# Minibinder designs against an Actinomycetes phosphoesterase

The target is a phosphoesterase from Actinomycetes, possibly a single domain of it.

Target sequence: MTELIVNGAAEQGLTGWLVVAGAPVVLRYDTGQGYPGPGDPGPAQRGSSFFGGGDTPLSTLRQSVTLPRRSSQFAVSAWLGGYAAQQDGARLSVEFLDAGGTPRGLVVLGPVTAEERSSRTSLLERSARGTVPPGSRTAVVTLQLTRSGGGTSNDGYADNISFTVGGR

Starting binder sequence: EEKFEDFEERMRRILRELLRMFGGEAEEDFEELEKLLEERKYDEEFKEAFYRFLSKMYMNVTDPEDFRYFMRITDRLMEELFRKR

Backbone model:
């Protein structure tokens, strides 16, 4: 299985990600101020940083990746989360496209709800695996961070985004 | 149909259709967007209202084909409103 995502762990700022909407940010686990910290539920291999929604109601990051020839299987995973009891969240999608840009399949991870987090500031893992749809040439990976309800902070969080493919 | 439809008329039509299809608690945001379109004010106030409008609908889009449509139309809207130059 070959990793196709560049900078899925936010360790290089937003490098590799196109900002499609809003003003997403990279935050550190040592920021404090109620953000996720090293002691909150989250990836064991979290590094120093994670993606956050900034101060816009919607913040969207995107990568388009070319699938290697003979890619037949995929695995996608991400750690997705939010703050306390707020319904802010993160959703990851992968859309498979053929050479002409025609959709061949869609995978969606999340969002992780405040209920699923037991109203605790945290990131939880979501994952999917399957067969690469026949005819796929690219995959478009989109991270959407949403603010729900009042306030100015978009407290959707994500880390350790991975999209791998392999042959048989 | 290739009749001329000015930019604000087309935007209003598309935004109203999104509201009809995906609902949510976005009617107040739609009304704010209508006022801003009539005034042709595409500043940070418009952008905030637009993103708020979209963010409320994301949670209501549950069917995969609807989600694909929602992403495509919103990408096109953002290109026309903010990235079209």
């Amino acid at each position: 299985m070959t990793e196709l995502i560049v900078n899925g762990a936010a360790e290089q700022g937003l490098t590799g990600w196109l900002v499609v909407a809003g003003a997403p940010v990279v935050l550190r686990y040592d920021t404090g101020q109620g953000y996720p910290g090293p002691g909150d539920p989250g990836p064991a291999q979290r590094g120093s940083s994670f993606f956050g929604g900034g101060d816009t109601p919607l913040s969207t990051l995107r990568q388009s990746v070319t699938l290697p020839r003979r890619s037949s299987q995929f695995a996608v995973s991400a750690w997705l989360g939010g703050y306390a009891a707020q319904q802010d969240g993160a959703r990851l999608s992968v859309e498979f496209l053929d050479a002409g840009g025609t959709p061949r399949g869609l995978v969606v991870l999340g969002p992780v709800t405040a209920e699923e987090r037991s109203s605790r500031t945290s990131l939880l893992e979501r994952s999917a695996r399957g067969t690469v749809p026949p005819g796929s040439r690219t995959a478009v990976v989109t991270l959407q961070l949403t603010r729900s309800g009042g306030g100015t902070s978009n407290d959707g969080y994500a880390d350790n985004i991975s999209f791998t493919v392999g042959g048989r | 149909e290739e009749k001329f439809e000015d930019f604000e008329e087309r935007m209003r039509r598309i935004l109203r259709e999104l509201l009809r299809m995906f609902g949510g608690e976005a009617e107040e945001d739609f009304e704010e967007l209508e006022k801003l379109l009539e005034e042709r004010k595409y500043d940070e106030e418009f952008k905030e209202a637009f993103y708020r409008f979209l963010s409320k609908m994301y949670m209501n889009v549950t069917d995969p084909e609807d989600f694909r449509y929602f992403m495509r139309i919103t990408d096109r809207l953002m290109e026309e409103l903010f990235r079209k130059r």

All structures here are modeled, and every effect on binding is a prediction drawn from them.

Design 1. When you put methionine in place of Arg52, methionine in place of Arg72 and tyrosine in place of Asp75 in the binder, predicted affinity falls sharply. No reliable bound arrangement emerges. In the parent, here the starting binder, Arg72 and Asp75 on helix 4 form salt bridges with the target's Glu95 and Arg62. Neutral side chains cannot do this, which may contribute, although the edits are not separated.

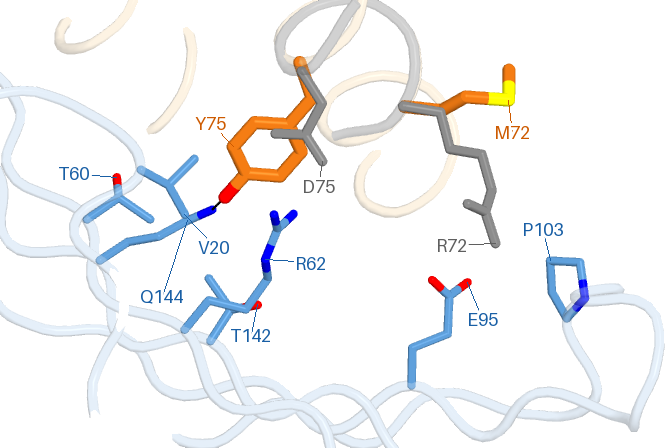
Tyrosine in place of Asp75 and methionine in place of Arg72 near target Arg62 and Glu95, with old side chains gray, new ones orange and target residues blue. These views use one predicted model apiece and draw its polar contacts as dashes; the text goes by what most predictions agree on, which may be fewer bonds.

Design 2. Phenylalanine in place of Tyr51, alanine in place of Met78 and lysine in place of Arg83 together probably impair binding severely. The binder's placement becomes uncertain. The parent's Tyr51, on helix 3, lies against target Ala21, Gly22, Pro57 and Leu58 and hydrogen-bonds to the Gly22 backbone. Phenylalanine lacks the hydroxyl for that bond, and alanine may be too short to reach Ala21 as Met78 does. Arg83 has no lasting target contact.

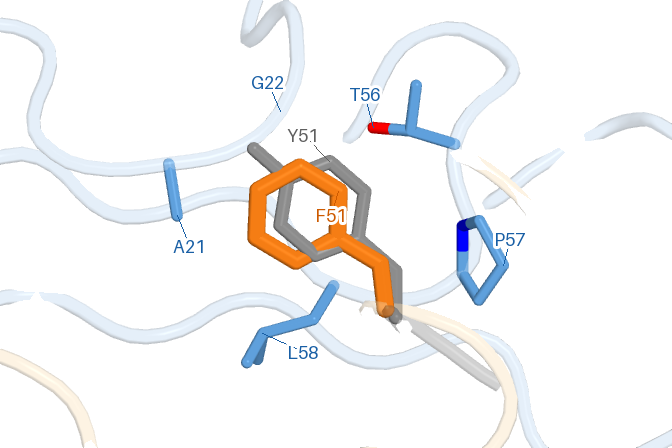
Phenylalanine in place of Tyr51, with target Ala21, Gly22, Pro57 and Leu58.

Design 3. This variant has asparagine in place of Tyr51, methionine in place of Arg52 and glutamine in place of Phe67; predicted affinity is far below the parent's. The model finds no dependable fit. The parent's Phe67, on helix 4, covers target Arg91, Ser93, Leu106 and Val108. Exchanging both this ring and Tyr51 for polar amides plausibly removes much of the buried surface.

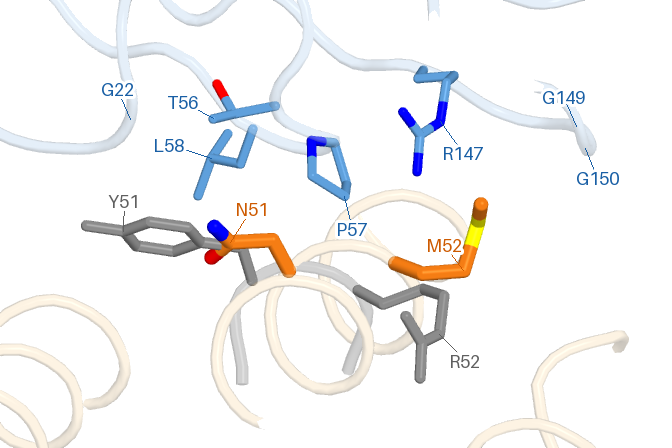
Asparagine in place of Tyr51 and methionine in place of Arg52, with target Gly22, Pro57, Leu58 and Arg147.

Design 4. The predicted effect of glutamate in place of Asp75, judged against the parent, is a reduction in binding. The salt bridge to target Arg62 survives, but the binder's Tyr58 loses its hydrogen bond to target Gln144. The longer acid may shift the fit in this parent.

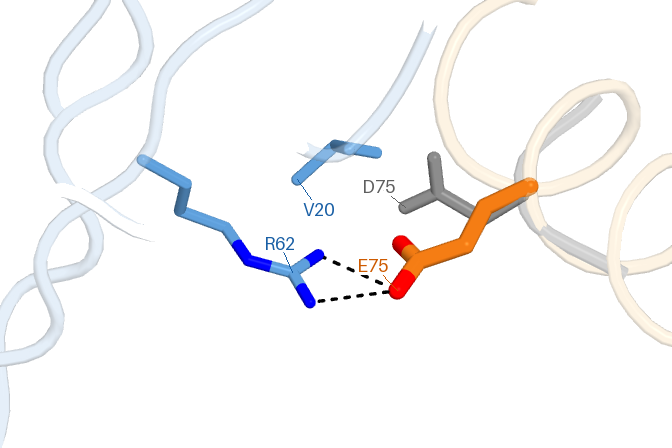
Glutamate in place of Asp75, with target Val20 and Arg62.

Design 5. With alanine in place of Met71, the binder is expected to grip the target worse. Met71, on helix 4, only grazes target Ser93, Leu106 and Gln144, and alanine makes no lasting contact. Methionine may fill space or support its neighbors more than those light contacts suggest.

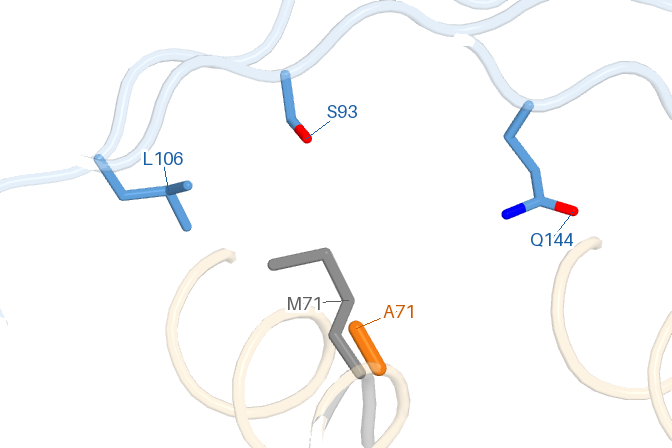
Alanine in place of Met71, with target Ser93, Leu106 and Gln144.

Design 6. When you put tyrosine in place of Glu48 on helix 3, predicted affinity rises. Contact with target Pro57 remains, and a hydrogen bond replaces the salt bridge to target Arg147. A ring may cover the proline better while its hydroxyl still engages the arginine. Elsewhere, the binder's Met71 settles against target Thr142, and its Arg68 takes over from Phe67 at target Leu106. This design becomes the parent.

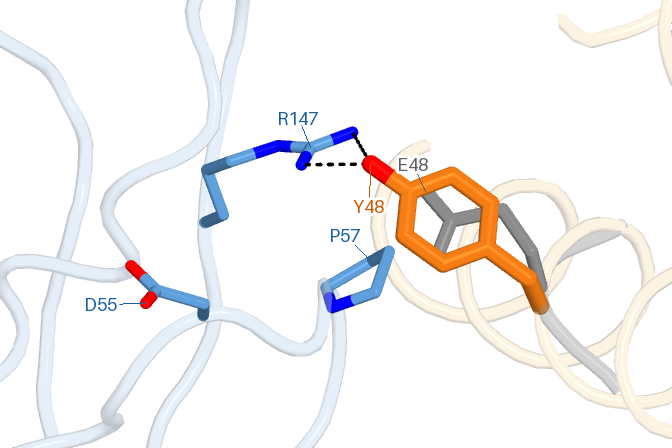
Tyrosine in place of Glu48, with target Asp55, Pro57 and Arg147.

Design 7. Glutamate in place of Arg52 probably makes little difference to binding. Both side chains rest against target Pro57 from helix 3, and glutamate adds a salt bridge to target Arg147. The cost of shedding water from the charges may offset their attraction. The parent is unchanged.

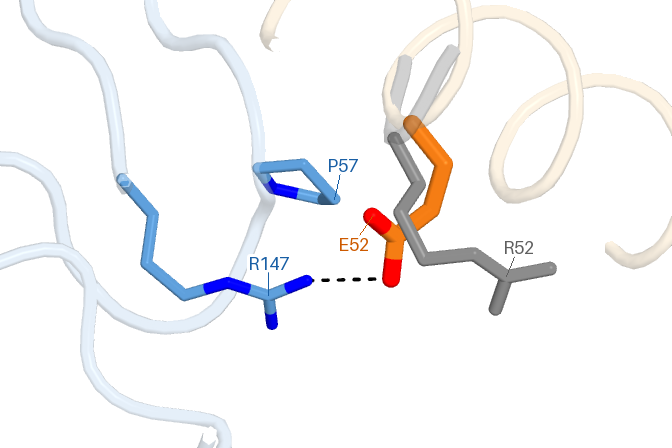
Glutamate in place of Arg52, with target Pro57 and Arg147.

Design 8. This variant has lysine in place of Arg72; predicted affinity roughly matches the parent's. The salt bridge to target Glu95 disappears, as do the contacts of binder Tyr51 with target Leu58 and binder Met71 with target Thr142. The contacts do not explain this tolerance, but the bridge seems dispensable here. Arg72 stays.

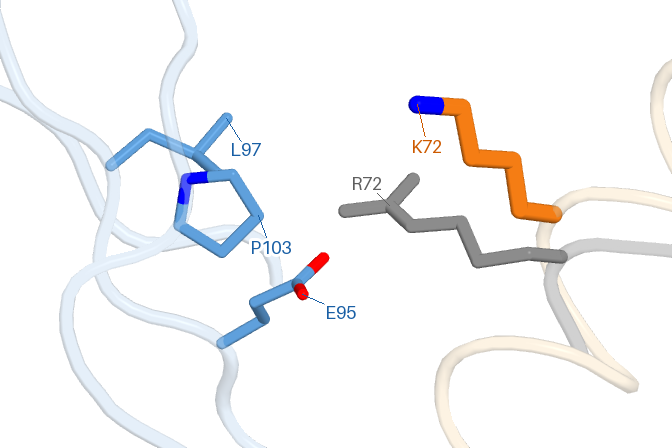
Lysine in place of Arg72, with target Glu95, Leu97 and Pro103.

Design 9. The predicted effect of glutamate in place of Arg52, arginine in place of Glu65 and isoleucine in place of Arg68 is an improvement. Glu52 again pairs with target Arg147. On helix 4, Arg65 brushes target Leu106, while Ile68 gives up the arginine's salt bridge and lies against target Glu95 and Leu106. The binder's Met59 and Pro64 gain contact with target Ser148 and Val108, while its Tyr58 and Phe67 leave target Thr146 and Ser93. Glu52 alone was neutral, so the helix 4 edits may matter more, perhaps through nonpolar contact at Leu106. All three edits carry forward.

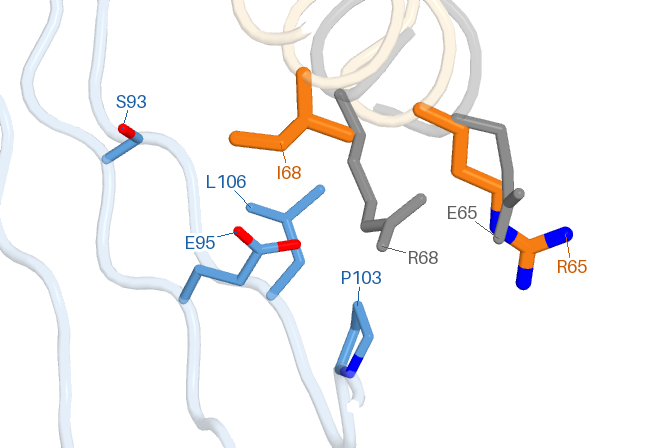
Isoleucine in place of Arg68 and arginine in place of Glu65, with target Glu95, Pro103 and Leu106.

Design 10. With phenylalanine in place of Ile14, phenylalanine in place of Tyr58 and glutamate in place of Asp75, the binder is expected to grip much worse. On helix 3, Phe58 keeps the backbone hydrogen bond to target Arg91 but loses the hydrogen bond to Gln144 and the contact with target Leu58. Glu75 still pairs with target Arg62 and also meets Val20. Position 14, on helix 1, stays clear of the target, but a larger residue there could disturb the binder's fold.

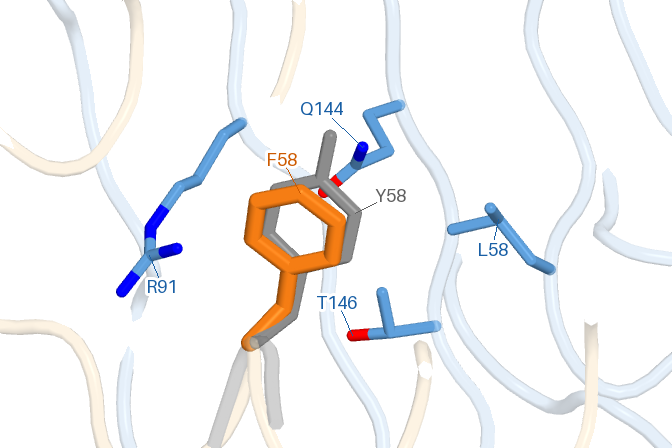
Phenylalanine in place of Tyr58, with target Leu58, Arg91, Gln144 and Thr146.

Design 11. When you put arginine in place of Tyr58, methionine in place of Phe67 and glutamine in place of Arg72, predicted affinity drops steeply. The complex has no trustworthy geometry. The edits remove the rings beside target Gln144 and the charge that pairs with target Glu95. Arg58 could also be repelled by target Arg91.

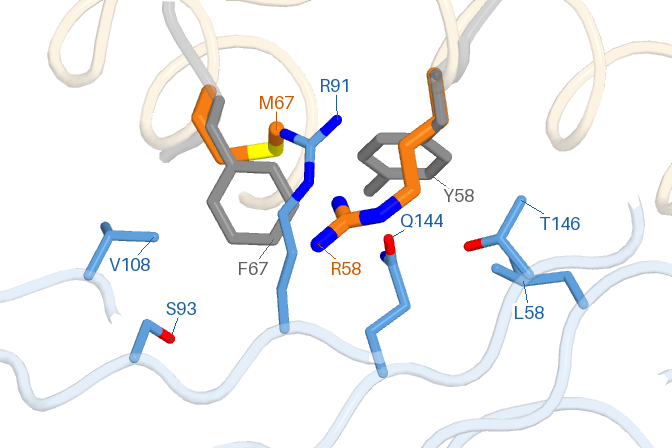
Arginine in place of Tyr58 and methionine in place of Phe67, laid onto the parent's pose near target Leu58, Arg91, Val108 and Gln144.

Design 12. Tyrosine in place of Phe67, glutamate in place of Asp75 and leucine in place of Met78 together probably leave binding about the same. Tyr67 keeps the ring's contacts with target Arg91, Val108 and Gln144 and adds a hydrogen bond to Gln144. Glu75 retains the bridge to target Arg62, while Leu78 loses touch with target Ala21. Gains and losses may cancel, and the parent stands.

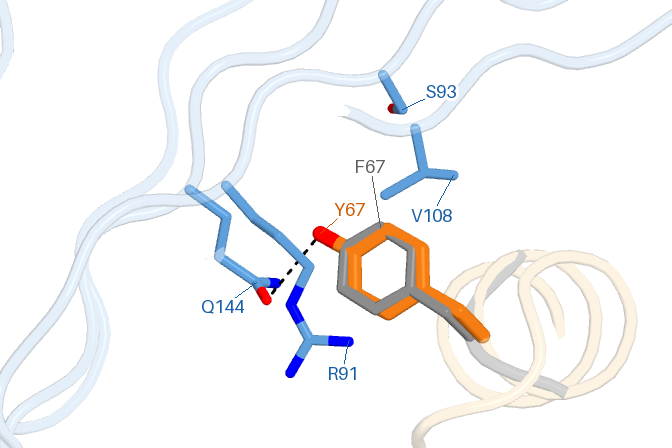
Tyrosine in place of Phe67, with target Arg91, Val108 and Gln144.

Design 13. This variant has valine in place of Tyr48, tyrosine in place of Met59 and leucine in place of Phe67; predicted affinity is greatly decreased. Val48 only skims target Pro57 and cannot hydrogen-bond to Arg147, and Leu67 misses target Gln144. Tyr59 hydrogen-bonds to the backbone of target Gly89 and Thr146 and touches Pro111, Thr146 and Ser148. However, the binder's Tyr58, Pro64 and Ile68 lose target Leu58, Val108 and Glu95, respectively. The lost rings may outweigh the new contacts, or Tyr59 may displace the binder.

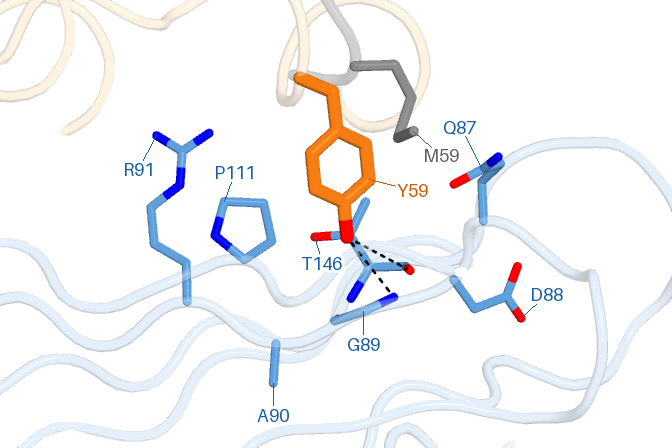
Tyrosine in place of Met59, with target Gly89, Pro111 and Thr146.

Design 14. The predicted effect of arginine in place of Met59, tryptophan in place of Phe67 and tryptophan in place of Asp75 is a large reduction in binding. Arg59 hydrogen-bonds to target Ser148. Trp67 stays against target Arg91 but trades Val108 and Gln144 for Ser93, suggesting a ring too big for the old position. Trp75 leans on target Val20 and Arg62 but cannot form a salt bridge. No single edit can be blamed.

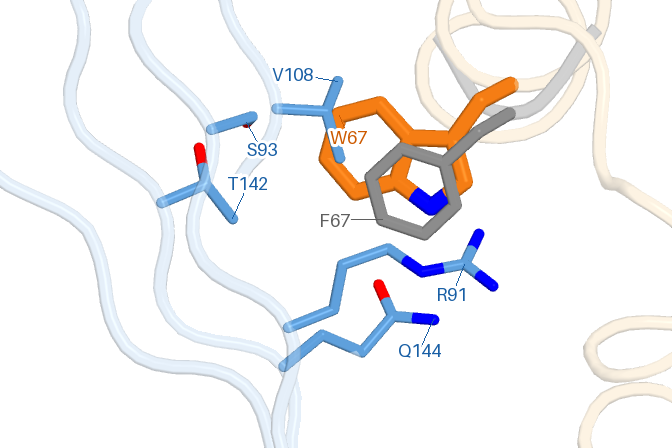
Tryptophan in place of Phe67, with target Arg91, Ser93, Val108 and Gln144.

Design 15. With glutamate in place of Asp75, the binder is expected to grip about as well as the parent. The bridge to target Arg62 persists, and unlike in design 4, no contact is lost elsewhere. The cost of the longer acid seems to depend on the surrounding sequence. Asp75 stays.

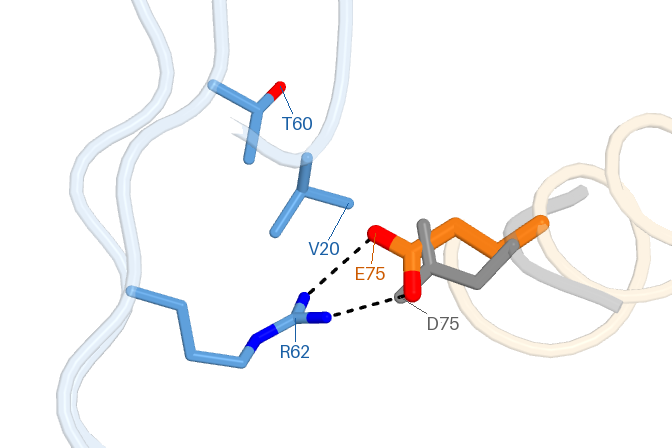
Glutamate in place of Asp75, with target Val20, Thr60 and Arg62.

Design 16. When you put phenylalanine in place of Leu54, glutamine in place of Val61 and tyrosine in place of Pro64, predicted affinity falls a long way. Phe54 only grazes target Leu58, which leucine sits firmly against, and the binder's Tyr58 loses its hydrogen bond to target Gln144. Gln61, in the loop before helix 4, keeps the backbone hydrogen bond to target Arg91, and Tyr64 still meets target Val108. These modest changes do not fully explain the drop; added bulk or the loss of proline's rigidity may contribute.

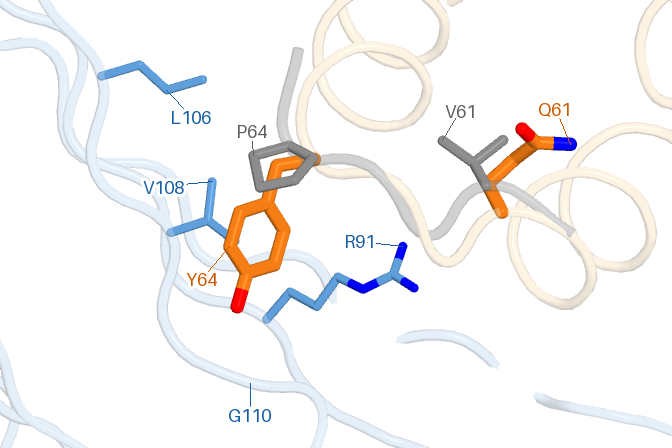
Tyrosine in place of Pro64 and glutamine in place of Val61, with target Arg91 and Val108.

Design 17. Methionine in place of Glu52, tyrosine in place of Ser55 and valine in place of Met78 together probably weaken binding greatly. The model cannot place the binder with any certainty. The parent's small Ser55 sits against target Pro57, where tyrosine may not fit. The other edits remove the charge facing target Arg147 and shorten the side chain facing target Ala21.

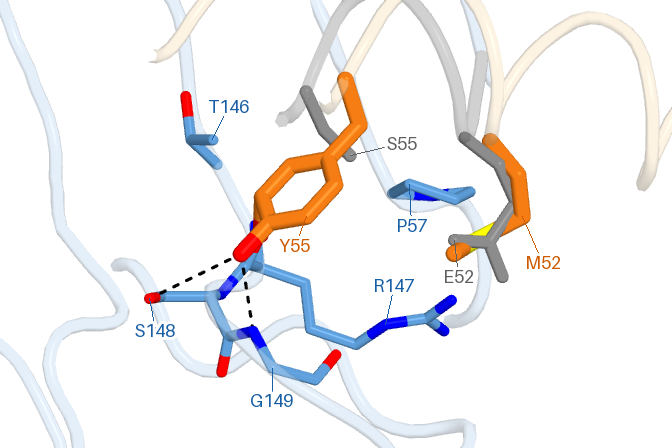
Tyrosine in place of Ser55 and methionine in place of Glu52, with target Pro57 and Arg147.

Design 18. This variant has alanine in place of Ser55, phenylalanine in place of Tyr58 and asparagine in place of Met59; predicted affinity is increased. Ala55 stays against target Pro57. Phe58 gives up the hydrogen bond to target Gln144 but still touches it and target Leu58, and keeps the backbone bond to Arg91. Asn59 exchanges methionine's contact with target Ser148 for hydrogen bonds to Thr146 and the Arg147 backbone, a plausible match for this polar edge. The binder's Ile68 moves from target Glu95 to Val108. Credit cannot be divided, but Phe58 clearly does not by itself doom a design, despite design 10. All three edits are kept.

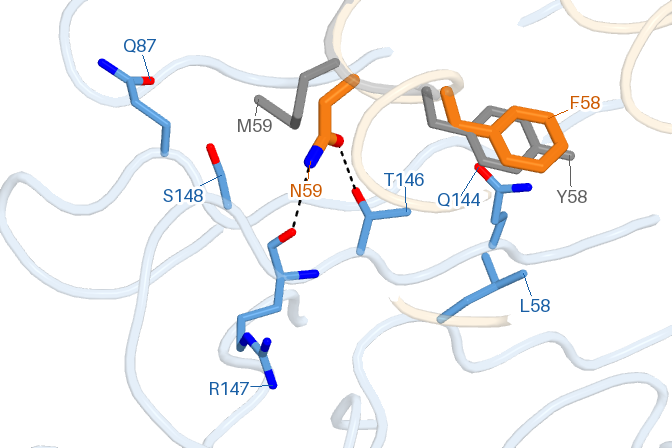
Phenylalanine in place of Tyr58 and asparagine in place of Met59, with target Leu58, Gln144, Thr146 and Arg147.

Design 18 is the best overall and is predicted to bind far better than the starting binder. It carries Tyr48, Glu52, Ala55, Phe58, Asn59, Arg65 and Ile68.

Final binder sequence: EEKFEDFEERMRRILRELLRMFGGEAEEDFEELEKLLEERKYDEEFKYAFYEFLAKMFNNVTDPRDFIYFMRITDRLMEELFRKR

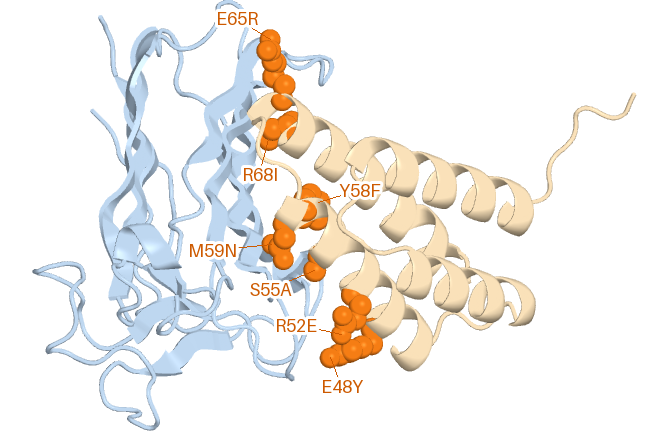
The final complex, with the target pale blue, the binder pale orange and side chains that differ from the start as orange spheres.

On binder helix 3, the predictions favor enclosing the target's Pro57 and Leu58 with tyrosines at 48 and 51, leucine at 54, a small residue at 55 and an aromatic ring at 58. The tyrosine hydroxyls reach target Arg147 and the Gly22 backbone. Asn59 suits the polar groups of target Thr146 and Arg147, and Glu52 complements Arg147, though without a gain on its own.

Along the target's strands, they favor a backbone hydrogen bond from binder Val61 to target Arg91, followed by a largely nonpolar face on helix 4. This has Pro64, phenylalanine or tyrosine at 67, Ile68 and Met71 covering target Arg91, Leu106, Val108, Thr142 and Gln144. An acid at 75, preferably aspartate, pairs with target Arg62. The bridge from binder Arg72 to target Glu95 and the contact of binder Met78 with target Ala21 appear less essential.

The predictions argue against trimming Met71 to alanine. They also disfavor designs that replace Tyr51, remove the rings at 48, 58 or 67, add bulk at 54, 55, 64 or 67, or lose the acid at 75. These latter warnings come from combined edits, so each is tentative for its individual position.